# Reshaping a Helical Minibinder Against a YceI-like Domain

The target is a lipid/polyisoprenoid-binding YceI-like domain-containing protein from Bosea.

Target sequence: MTIRSFLALLLSAALATAVSAEPSSVLRPGSGEVSFTAKRFGVSTASGIFGHVDGAISLDFDHPERSRIRMTIETASLHTGTALVDGFVKGESMLDVGHYPTATFVSEQISRVDGRSLVIRGRLTIRATTQQVSVSAIAERDPATMRPGERLPFRATAAFSRNAFDIGRDVNVVDDQVDLAIRGEILR

Starting binder: MSEEILEDMNKQQFIFHADFLEEVFEYFLKRADEEDREEIEEEYREELEELFEVFLRSQARAEE

The predicted pose of the binder on its target:
């Protein structure tokens, strides 16, 4: 083994360690829930919950703008309470889950509004389309006050244009805007 | 999983949910083979009845 080979191994190990430290998610496993609401003239008309959501929240408690968020939703995990509606929303004209098994959100810029609130700008990918969206998140109290082992509920909201994602362009019984609600718990 | 979907419903929400459900029904009816049509019609009737029951329970709670 040459000195050059040994140094490359040490450098690789250091990079792997840094990456491993970064993935420590504060999202309590199994606490995440993503729901949607479609309205008609401002009145709730259809709604559902995605049952399988994988999420990674790498929260920097001192510098929240340095946090990283990646969320992945299994599109076939949709439950609306109605089998017929489930099939429709999963169908080729809507989410098209046979071709697009996941929807993803990746954060790009995070701004602190106050001690408990963030605005998260990022890229939402549904079907073959990626659009920038803003997510408003609020925790029950300032995460900087958490002690080890504490749980902290949070909620987030976002909205998107379903036409921009080619979701049900011919469906006129609901408005273009879809509201997302996200819930979960931070674990310190 | 949350059970907050359709737990409470006013008249306007009921009408709009029913319109949406009819759109879903029409979508599948247009695409169904003849042997599947009766099942789709039965599922639609069942879901519409459930939607109406949610509405009635909501009206009963509002009158307490």
């Amino acid at each position: 083994m040459t000195i050059r080979s040994f140094l490359a191994l040490l450098l690789s190990a250091a990079l792997a360690t840094a990456v491993s430290a970064e993935p420590s998610s504060v999202l309590r496993p199994g606490s995440g829930e993503v729901s949607f609401t479609a309205k008609r003239f401002g009145v709730s008309t259809a709604s559902g919950i995605f049952g399988h959501v994988d999420g990674a929240i790498s929260l920097d408690f001192d510098h929240p703008e340095r946090s990283r968020i990646r969320m992945t939703i299994e599109t076939a995990s949709l439950h609306t309470g109605t089998a017929l509606v489930d099939g429709f929303v999963k169908g080729e004209s809507m989410l098209d889950v046979g071709h697009y098994p996941t929807a993803t959100f990746v954060s790009e810029q995070i701004s602190r509004v106050d001690g408990r609130s963030l605005v998260i700008r990022g890229r939402l990918t549904i079907r073959a389309t990626t659009q920038q969206v803003s997510v408003s998140a609020i925790a029950e109290r300032d995460p900087a006050t958490m002690r080890p082992g504490e749980r902290l509920p949070f909620r987030a909201t976002a909205a998107f244009s379903r036409n921009a994602f080619d979701i049900g362009r011919d469906v006129n019984v609901v408005d273009d805007q879809v509201d997302l609600a996200i819930r979960g718990e931070i674990l310190r | 999983m949350s059970e907050e979907i359709l737990e409470d419903m006013n008249k306007q929400q009921f009408i709009f949910h029913a319109d949406f459900l009819e759109e879903v029904f029409e979508y599948f009816l247009k695409r169904a083979d003849e042997e599947d049509r009766e099942e789709i019609e039965e599922e639609y009737r069942e879901e519409l009845e459930e939607l109406f029951e949610v509405f009635l329970r909501s009206q009963a709670r509002a009158e307490e």

Nobody has made or tested any binder described here; the structures and the binding outcomes alike are computed predictions.

## Y27R

The first mutation replaced Tyr27, on the binder's helix 1, with arginine. By the score, the mutant was far inferior to the incumbent, the best design so far, which at this point was the starting design itself. The incumbent stayed in place.

In the incumbent, Tyr27 lay against Phe88 in a helix of the target. The mutant's model gave no trustworthy position for Arg27, so no new contacts could be read. A likely reason for the drop is the exchange of an aromatic ring, well suited to a phenylalanine neighbor, for a charged chain.

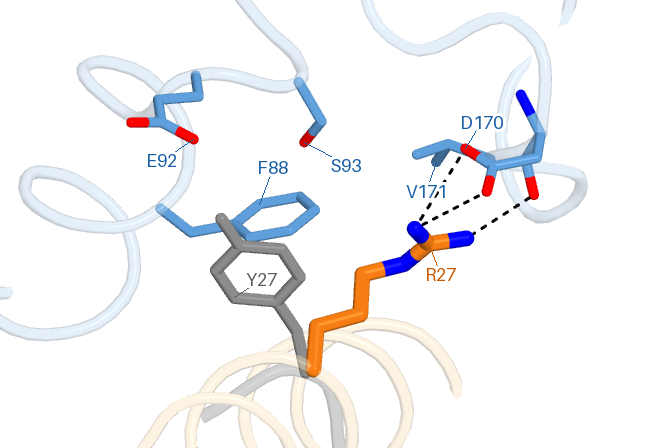
Close-up of Y27R, with the old side chain in gray, the new one in orange, and target residues Phe88, Glu92, Ser93, Asp170 and Val171 in blue. Throughout, dashed lines are the polar contacts of just the one model drawn; only those that persist from model to model count as bonds in the text.

## H17Q

Next, His17 on helix 1 became glutamine. The mutant was more likely to bind, by the model, and became the incumbent.

His17 had packed against the target's Thr45, on a strand, and its side chain had hydrogen-bonded to that residue's backbone. Gln17 kept the packing but not the hydrogen bond. Elsewhere, two unmutated binder residues gained hydrogen bonds: Gln13 to the backbone of the target's Ser44, and Glu47 to Thr82. These may have more than repaid the one that was lost, though the contacts alone cannot prove it.

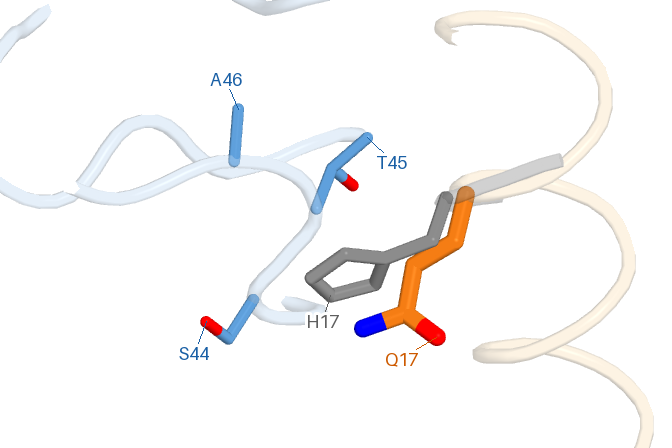
Close-up of H17Q beside target residues Ser44, Thr45 and Ala46.

## E43Q

Glu43, on the binder's helix 2, was changed to glutamine. The predicted binding was about the same, and the incumbent was retained.

Both side chains packed on the target's Leu84. In the mutant, the neighboring Glu47 also packed on Leu84 and hydrogen-bonded to its backbone, yet these additions brought no clear predicted gain. Glutamine is nearly the same size as glutamate, so the change probably altered little beyond removing a charge.

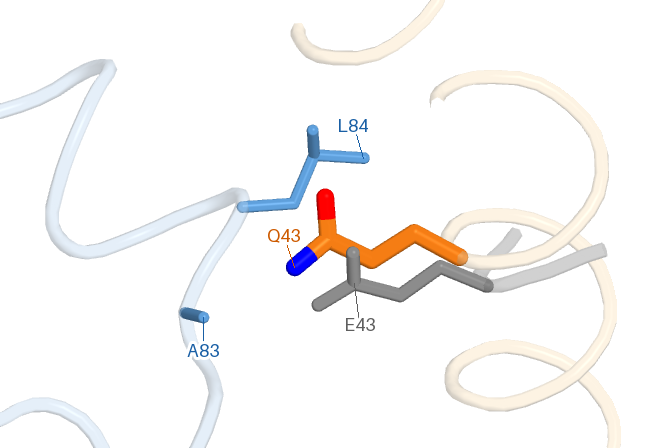
Close-up of E43Q with target residues Ala83 and Leu84.

## Y27S

Position 27 was tried again, this time with serine. The modelled interaction got weaker, and the incumbent stood.

Ser27 still touched Phe88 of the target, but with a much smaller side chain and no ring. The loss of aromatic surface is a plausible explanation, and it fits the arginine result at this position too.

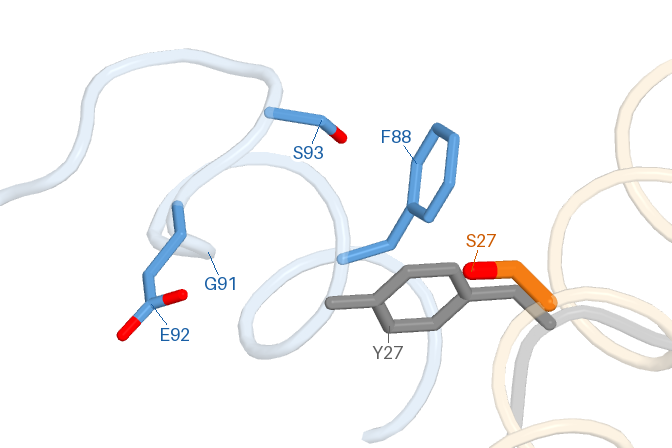
Close-up of Y27S with target residues Phe88, Gly91, Glu92 and Ser93.

## F16L

Phe16, on helix 1, was shortened to leucine. This mutant was inferior by the score and was not carried forward.

Phe16 had packed on four target residues: Arg40, Phe41, Val43 and Thr45. Leu16 kept the first three and lost Thr45. The salt bridge between the binder's Asp19 and the target's Arg40 also disappeared from the model. Leucine is hydrophobic but smaller than phenylalanine, so it probably covered this patch less completely.

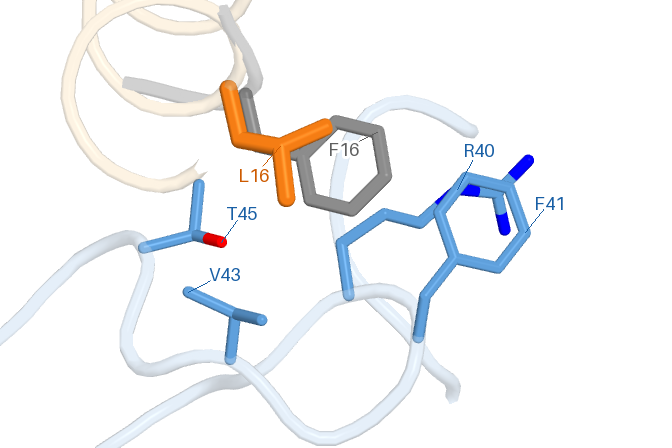
Close-up of F16L with target residues Arg40, Phe41, Val43 and Thr45.

## F20L, F28I and E43M

Three mutations came together: Phe20 to leucine and Phe28 to isoleucine on helix 1, and Glu43 to methionine on helix 2. The mutant was far less likely to bind, by the model, and the incumbent was kept.

Before the change, Phe20 had sat among Ala46, Val85, Phe88, Val173 and Val174 of the target; Phe28 had packed on Leu84, Gly87 and Phe88; and Glu43 had packed on Leu84. None of the three replacements could be placed reliably. Two aromatic rings were lost at once, which may have mattered, but the result cannot be assigned to any single mutation.

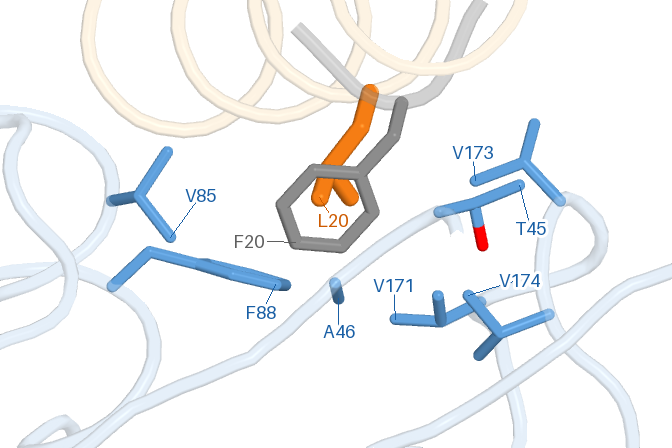
Close-up of F20L with target residues Thr45, Ala46, Val85, Phe88, Val171, Val173 and Val174.

## F28H

Phe28 was then changed alone, to histidine. The modelled interaction got stronger, and this mutant became the new incumbent.

His28 kept the packing on the target's Leu84 and Gly87 and gave up the contact with Phe88. In exchange, its side chain hydrogen-bonded to the backbone of Leu84. Phenylalanine has no polar side-chain atom with which to do this, so the new hydrogen bond probably accounts for at least part of the predicted gain.

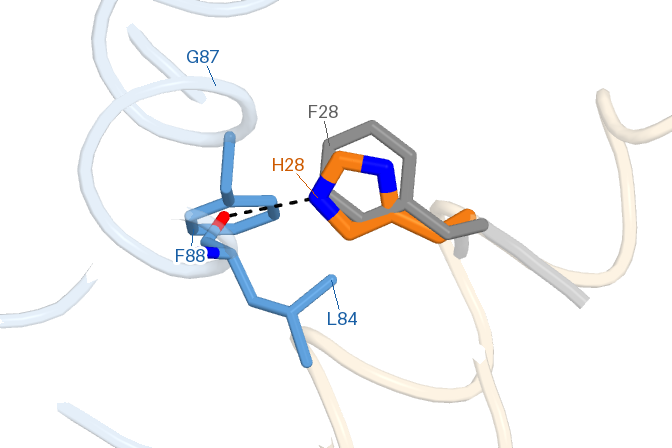
Close-up of F28H with target residues Leu84, Gly87 and Phe88.

## F20S

Phe20 was replaced on its own by serine. By the score the mutant was far inferior, and the incumbent remained.

In the incumbent, Phe20 touched Thr45, Ala46, Val85, Phe88, Val173 and Val174, a mostly hydrophobic group of target residues. The model found no dependable position for Ser20. A small polar side chain could hardly fill the space of a phenyl ring or suit such greasy neighbors, which is the likely reason for the large drop.

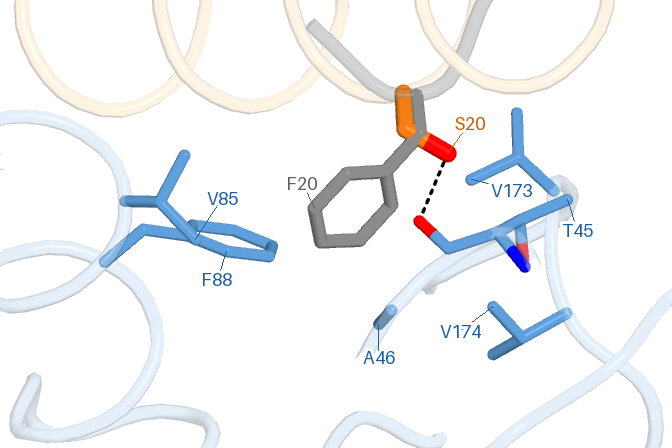
Close-up of F20S with target residues Thr45, Ala46, Val85, Phe88, Val173 and Val174.

## Q13R, V24A and E43Q

This mutant changed Gln13 to arginine and Val24 to alanine on helix 1, and Glu43 to glutamine on helix 2. It was superior by the score, and all three mutations passed into the incumbent.

Arg13 still packed on the target's Val43 but lost Gln13's hydrogen bond to the backbone of Ser44. Ala24, though smaller, touched the same Leu84, Val85 and Phe88 as valine had, and Gln43 stayed on Leu84. Nearby, Phe20 gained Val89 and Met94 while losing Thr45, and Asp19 gained a contact with Val173. Phe20's extra hydrophobic neighbors may have helped. E43Q had been neutral by itself in an earlier background, but the trio does not show which mutation mattered.

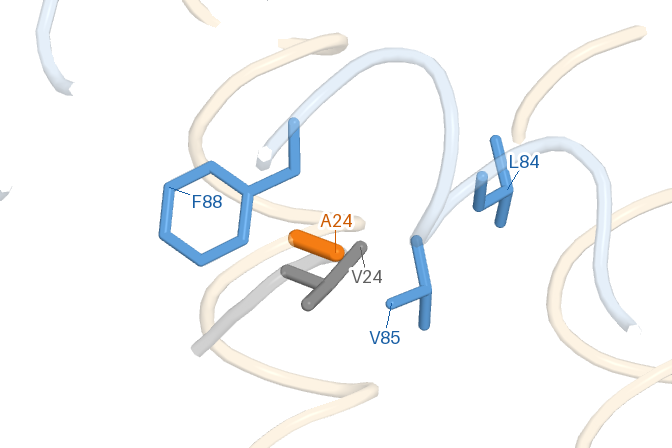
Close-up of V24A with target residues Leu84, Val85 and Phe88.

## I40L

Ile40, on helix 2, became leucine. The score hardly moved, and the incumbent was retained.

Both side chains made only marginal contact with the target's Leu84. They are also similar in size and equally hydrophobic, so a flat result is unsurprising.

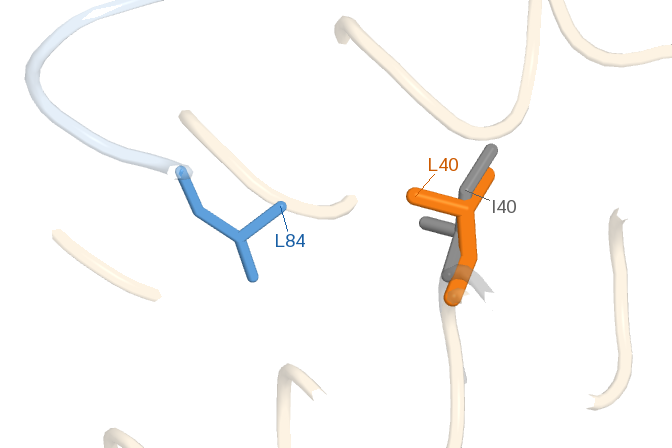
Close-up of I40L with target residue Leu84.

## E42R

Glu42, also on helix 2, was switched to arginine, reversing its charge. Predicted binding was essentially unchanged, and the incumbent stayed.

Neither side chain held a lasting contact with the target, so the reversed charge probably had no close partner to attract or repel.

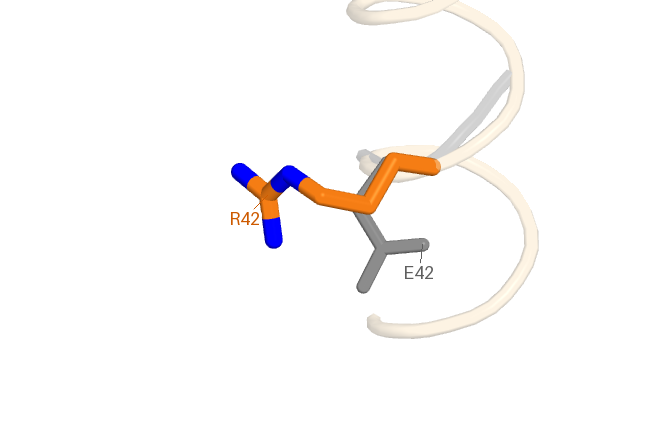
Close-up of E42R, where no target residue is close enough to be drawn.

## D36T, Y44M and E47L

Three helix 2 residues changed together: Asp36 to threonine, Tyr44 to methionine and Glu47 to leucine. The mutant was less likely to bind, by the model, and was set aside.

Position 36 had no steady target contact before or after. Tyr44's packing on Leu84 shrank to a marginal touch with Met44. Glu47 had hydrogen-bonded to Thr82 and to the backbone of Ala83 and Leu84; Leu47 kept only packing, on Thr82 and Leu84. On helix 1, Gln17 gained a hydrogen bond to the backbone of Ser44, while Phe20 lost Val85 and Val89, and Leu21 lost Leu84. Leucine's inability to replace glutamate's hydrogen bonds is a reasonable partial explanation, but the mutations were not separated.

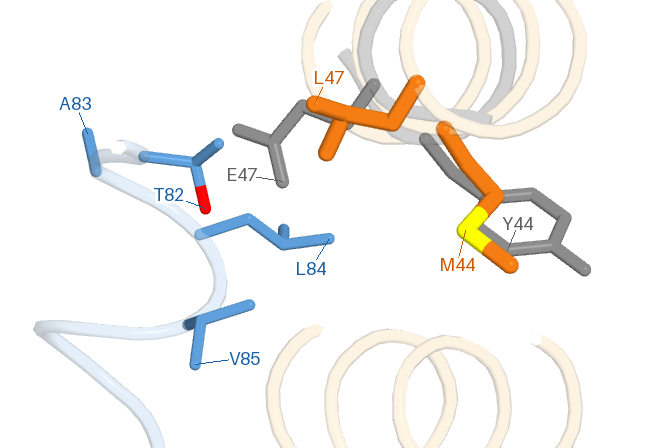
Close-up of E47L and Y44M with target residues Thr82, Ala83, Leu84 and Val85.

## Q17T, A24D and E47I

Here Gln17 became threonine and Ala24 became aspartate on helix 1, while Glu47 became isoleucine on helix 2. The modelled interaction got much weaker, and the incumbent held.

The incumbent had Gln17 on Thr45, Ala24 against Leu84, Val85 and Phe88, and Glu47 in its hydrogen bonds around Thr82 to Leu84. The mutant's model placed none of the new side chains reliably. A negative charge at position 24, facing hydrophobic target residues, may have been costly, but the group does not isolate it.

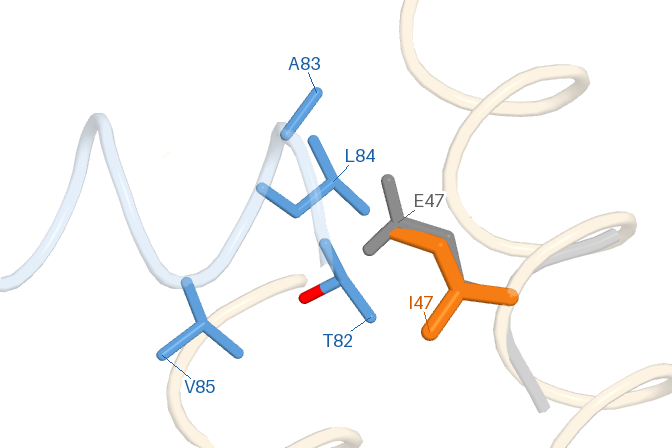
Close-up of E47I, with the mutant laid onto the earlier design's pose, and target residues Thr82, Ala83, Leu84 and Val85.

## F20Y, L21F and A24S

Three helix 1 residues changed: Phe20 to tyrosine, Leu21 to phenylalanine and Ala24 to serine. This mutant was far inferior by the score, and the incumbent was kept.

Tyr20 retained most of Phe20's contacts but lost Val89 and Met94. Phe21 touched Thr82 and Val85 instead of Leu84, and Ser24 kept Val85 and Phe88 but lost Leu84. Two of the mutations added a hydroxyl group beside hydrophobic target residues, which may have contributed. The lost contacts look modest for so large a drop and do not fully explain it.

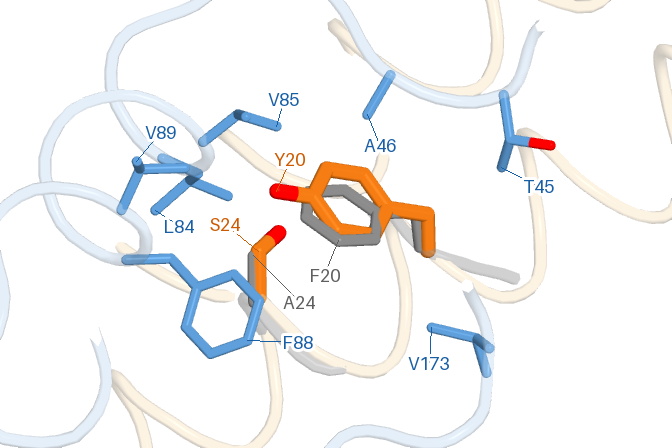
Close-up of F20Y and A24S with target residues Thr45, Ala46, Leu84, Val85, Phe88, Val89 and Val173.

## Q17E, Y27R and Q43N

This mutant combined Gln17 to glutamate and Tyr27 to arginine on helix 1 with Gln43 to asparagine on helix 2. It was far less likely to bind, by the model, and the incumbent stayed.

Gln17 had packed on Thr45 and Gln43 on Leu84. Tyr27 had packed on Phe88, and its side chain had also hydrogen-bonded to the backbone of the target's Glu92. No replacement had a trustworthy position. Y27R alone had done similar harm in the starting design, so it probably contributed here, though the shares of the other two remain unknown.

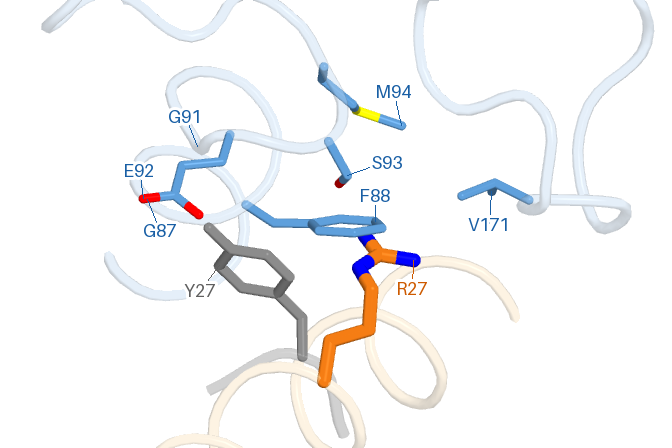
Close-up of Y27R, with the mutant laid onto the earlier design's pose, and target residues Gly87, Phe88, Gly91, Glu92, Ser93, Met94 and Val171.

## D19M, F20Q and E47D

Asp19 became methionine and Phe20 became glutamine on helix 1, while Glu47 became aspartate on helix 2. The mutant was inferior by the score, and the incumbent was retained.

Met19 kept Val173 but lost the salt bridge to Arg40, as an uncharged side chain must. Gln20 kept only Val85 of Phe20's seven target neighbors. Asp47 still hydrogen-bonded to the backbone of Ala83 and Leu84, but not to Thr82. Small packing gains by Leu21, Phe25 and Gln43 were set against contacts lost by Arg13, Glu23 and Tyr27. The damage cannot be divided among the three mutations.

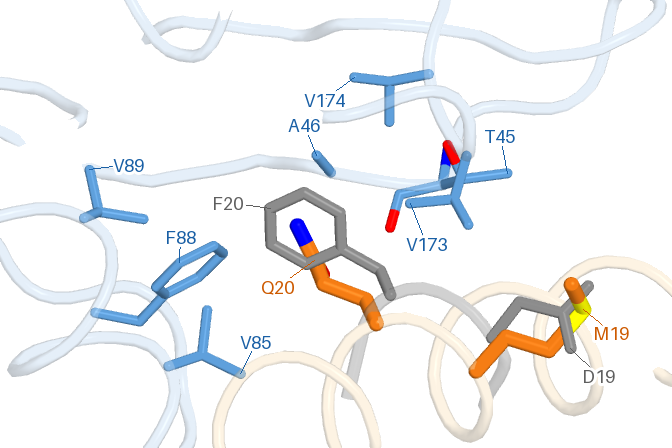
Close-up of F20Q and D19M with target residues Thr45, Ala46, Val85, Phe88, Val89, Val173 and Val174.

## The final design

The best design overall was the incumbent carrying H17Q, F28H, Q13R, V24A and E43Q. Its predicted binding was far stronger than that of the starting design.

Final sequence: MSEEILEDMNKQRFIFQADFLEEAFEYHLKRADEEDREEIEEQYREELEELFEVFLRSQARAEE

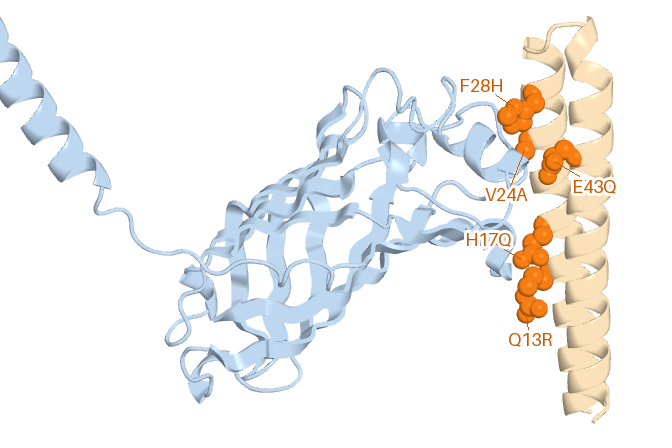
The whole final complex, with the target in pale blue, the binder in pale orange, and the side chains that differ from the start as orange spheres.

## What this target wants from a binder

The predictions favored a helix 1 that presents aromatic side chains to the target's hydrophobic surface. Phe20 was central, set among Ala46, Val85, Phe88, Val89, Met94, Val173 and Val174. Serine there was heavily penalized by itself; leucine, tyrosine and glutamine appeared only in groups that lost. Phe16 was favored over leucine beside Arg40, Phe41, Val43 and Thr45, and Tyr27 over both serine and arginine beside Phe88.

Polar side chains were favored where they could reach the target's polar atoms. His28 did better than phenylalanine while hydrogen-bonding to the backbone of Leu84. Glu47 did the same for Ala83 and Leu84 and also reached Thr82; its replacements all came in losing groups, so its own importance is likely but unproven. The same doubt applies to Asp19, whose negative charge suits Arg40. At position 17, glutamine was favored over histidine.

Alanine at position 24 arrived in a winning group, and serine and aspartate there in losing ones, which hints at a small, nonpolar side chain. Positions 40 and 42 tolerated their single changes, as did position 43 when glutamate became glutamine, so they offer freedom more than leverage. What the predictions most clearly advise against is placing a charge or a small polar side chain where an aromatic ring meets Phe88 and its hydrophobic neighbors.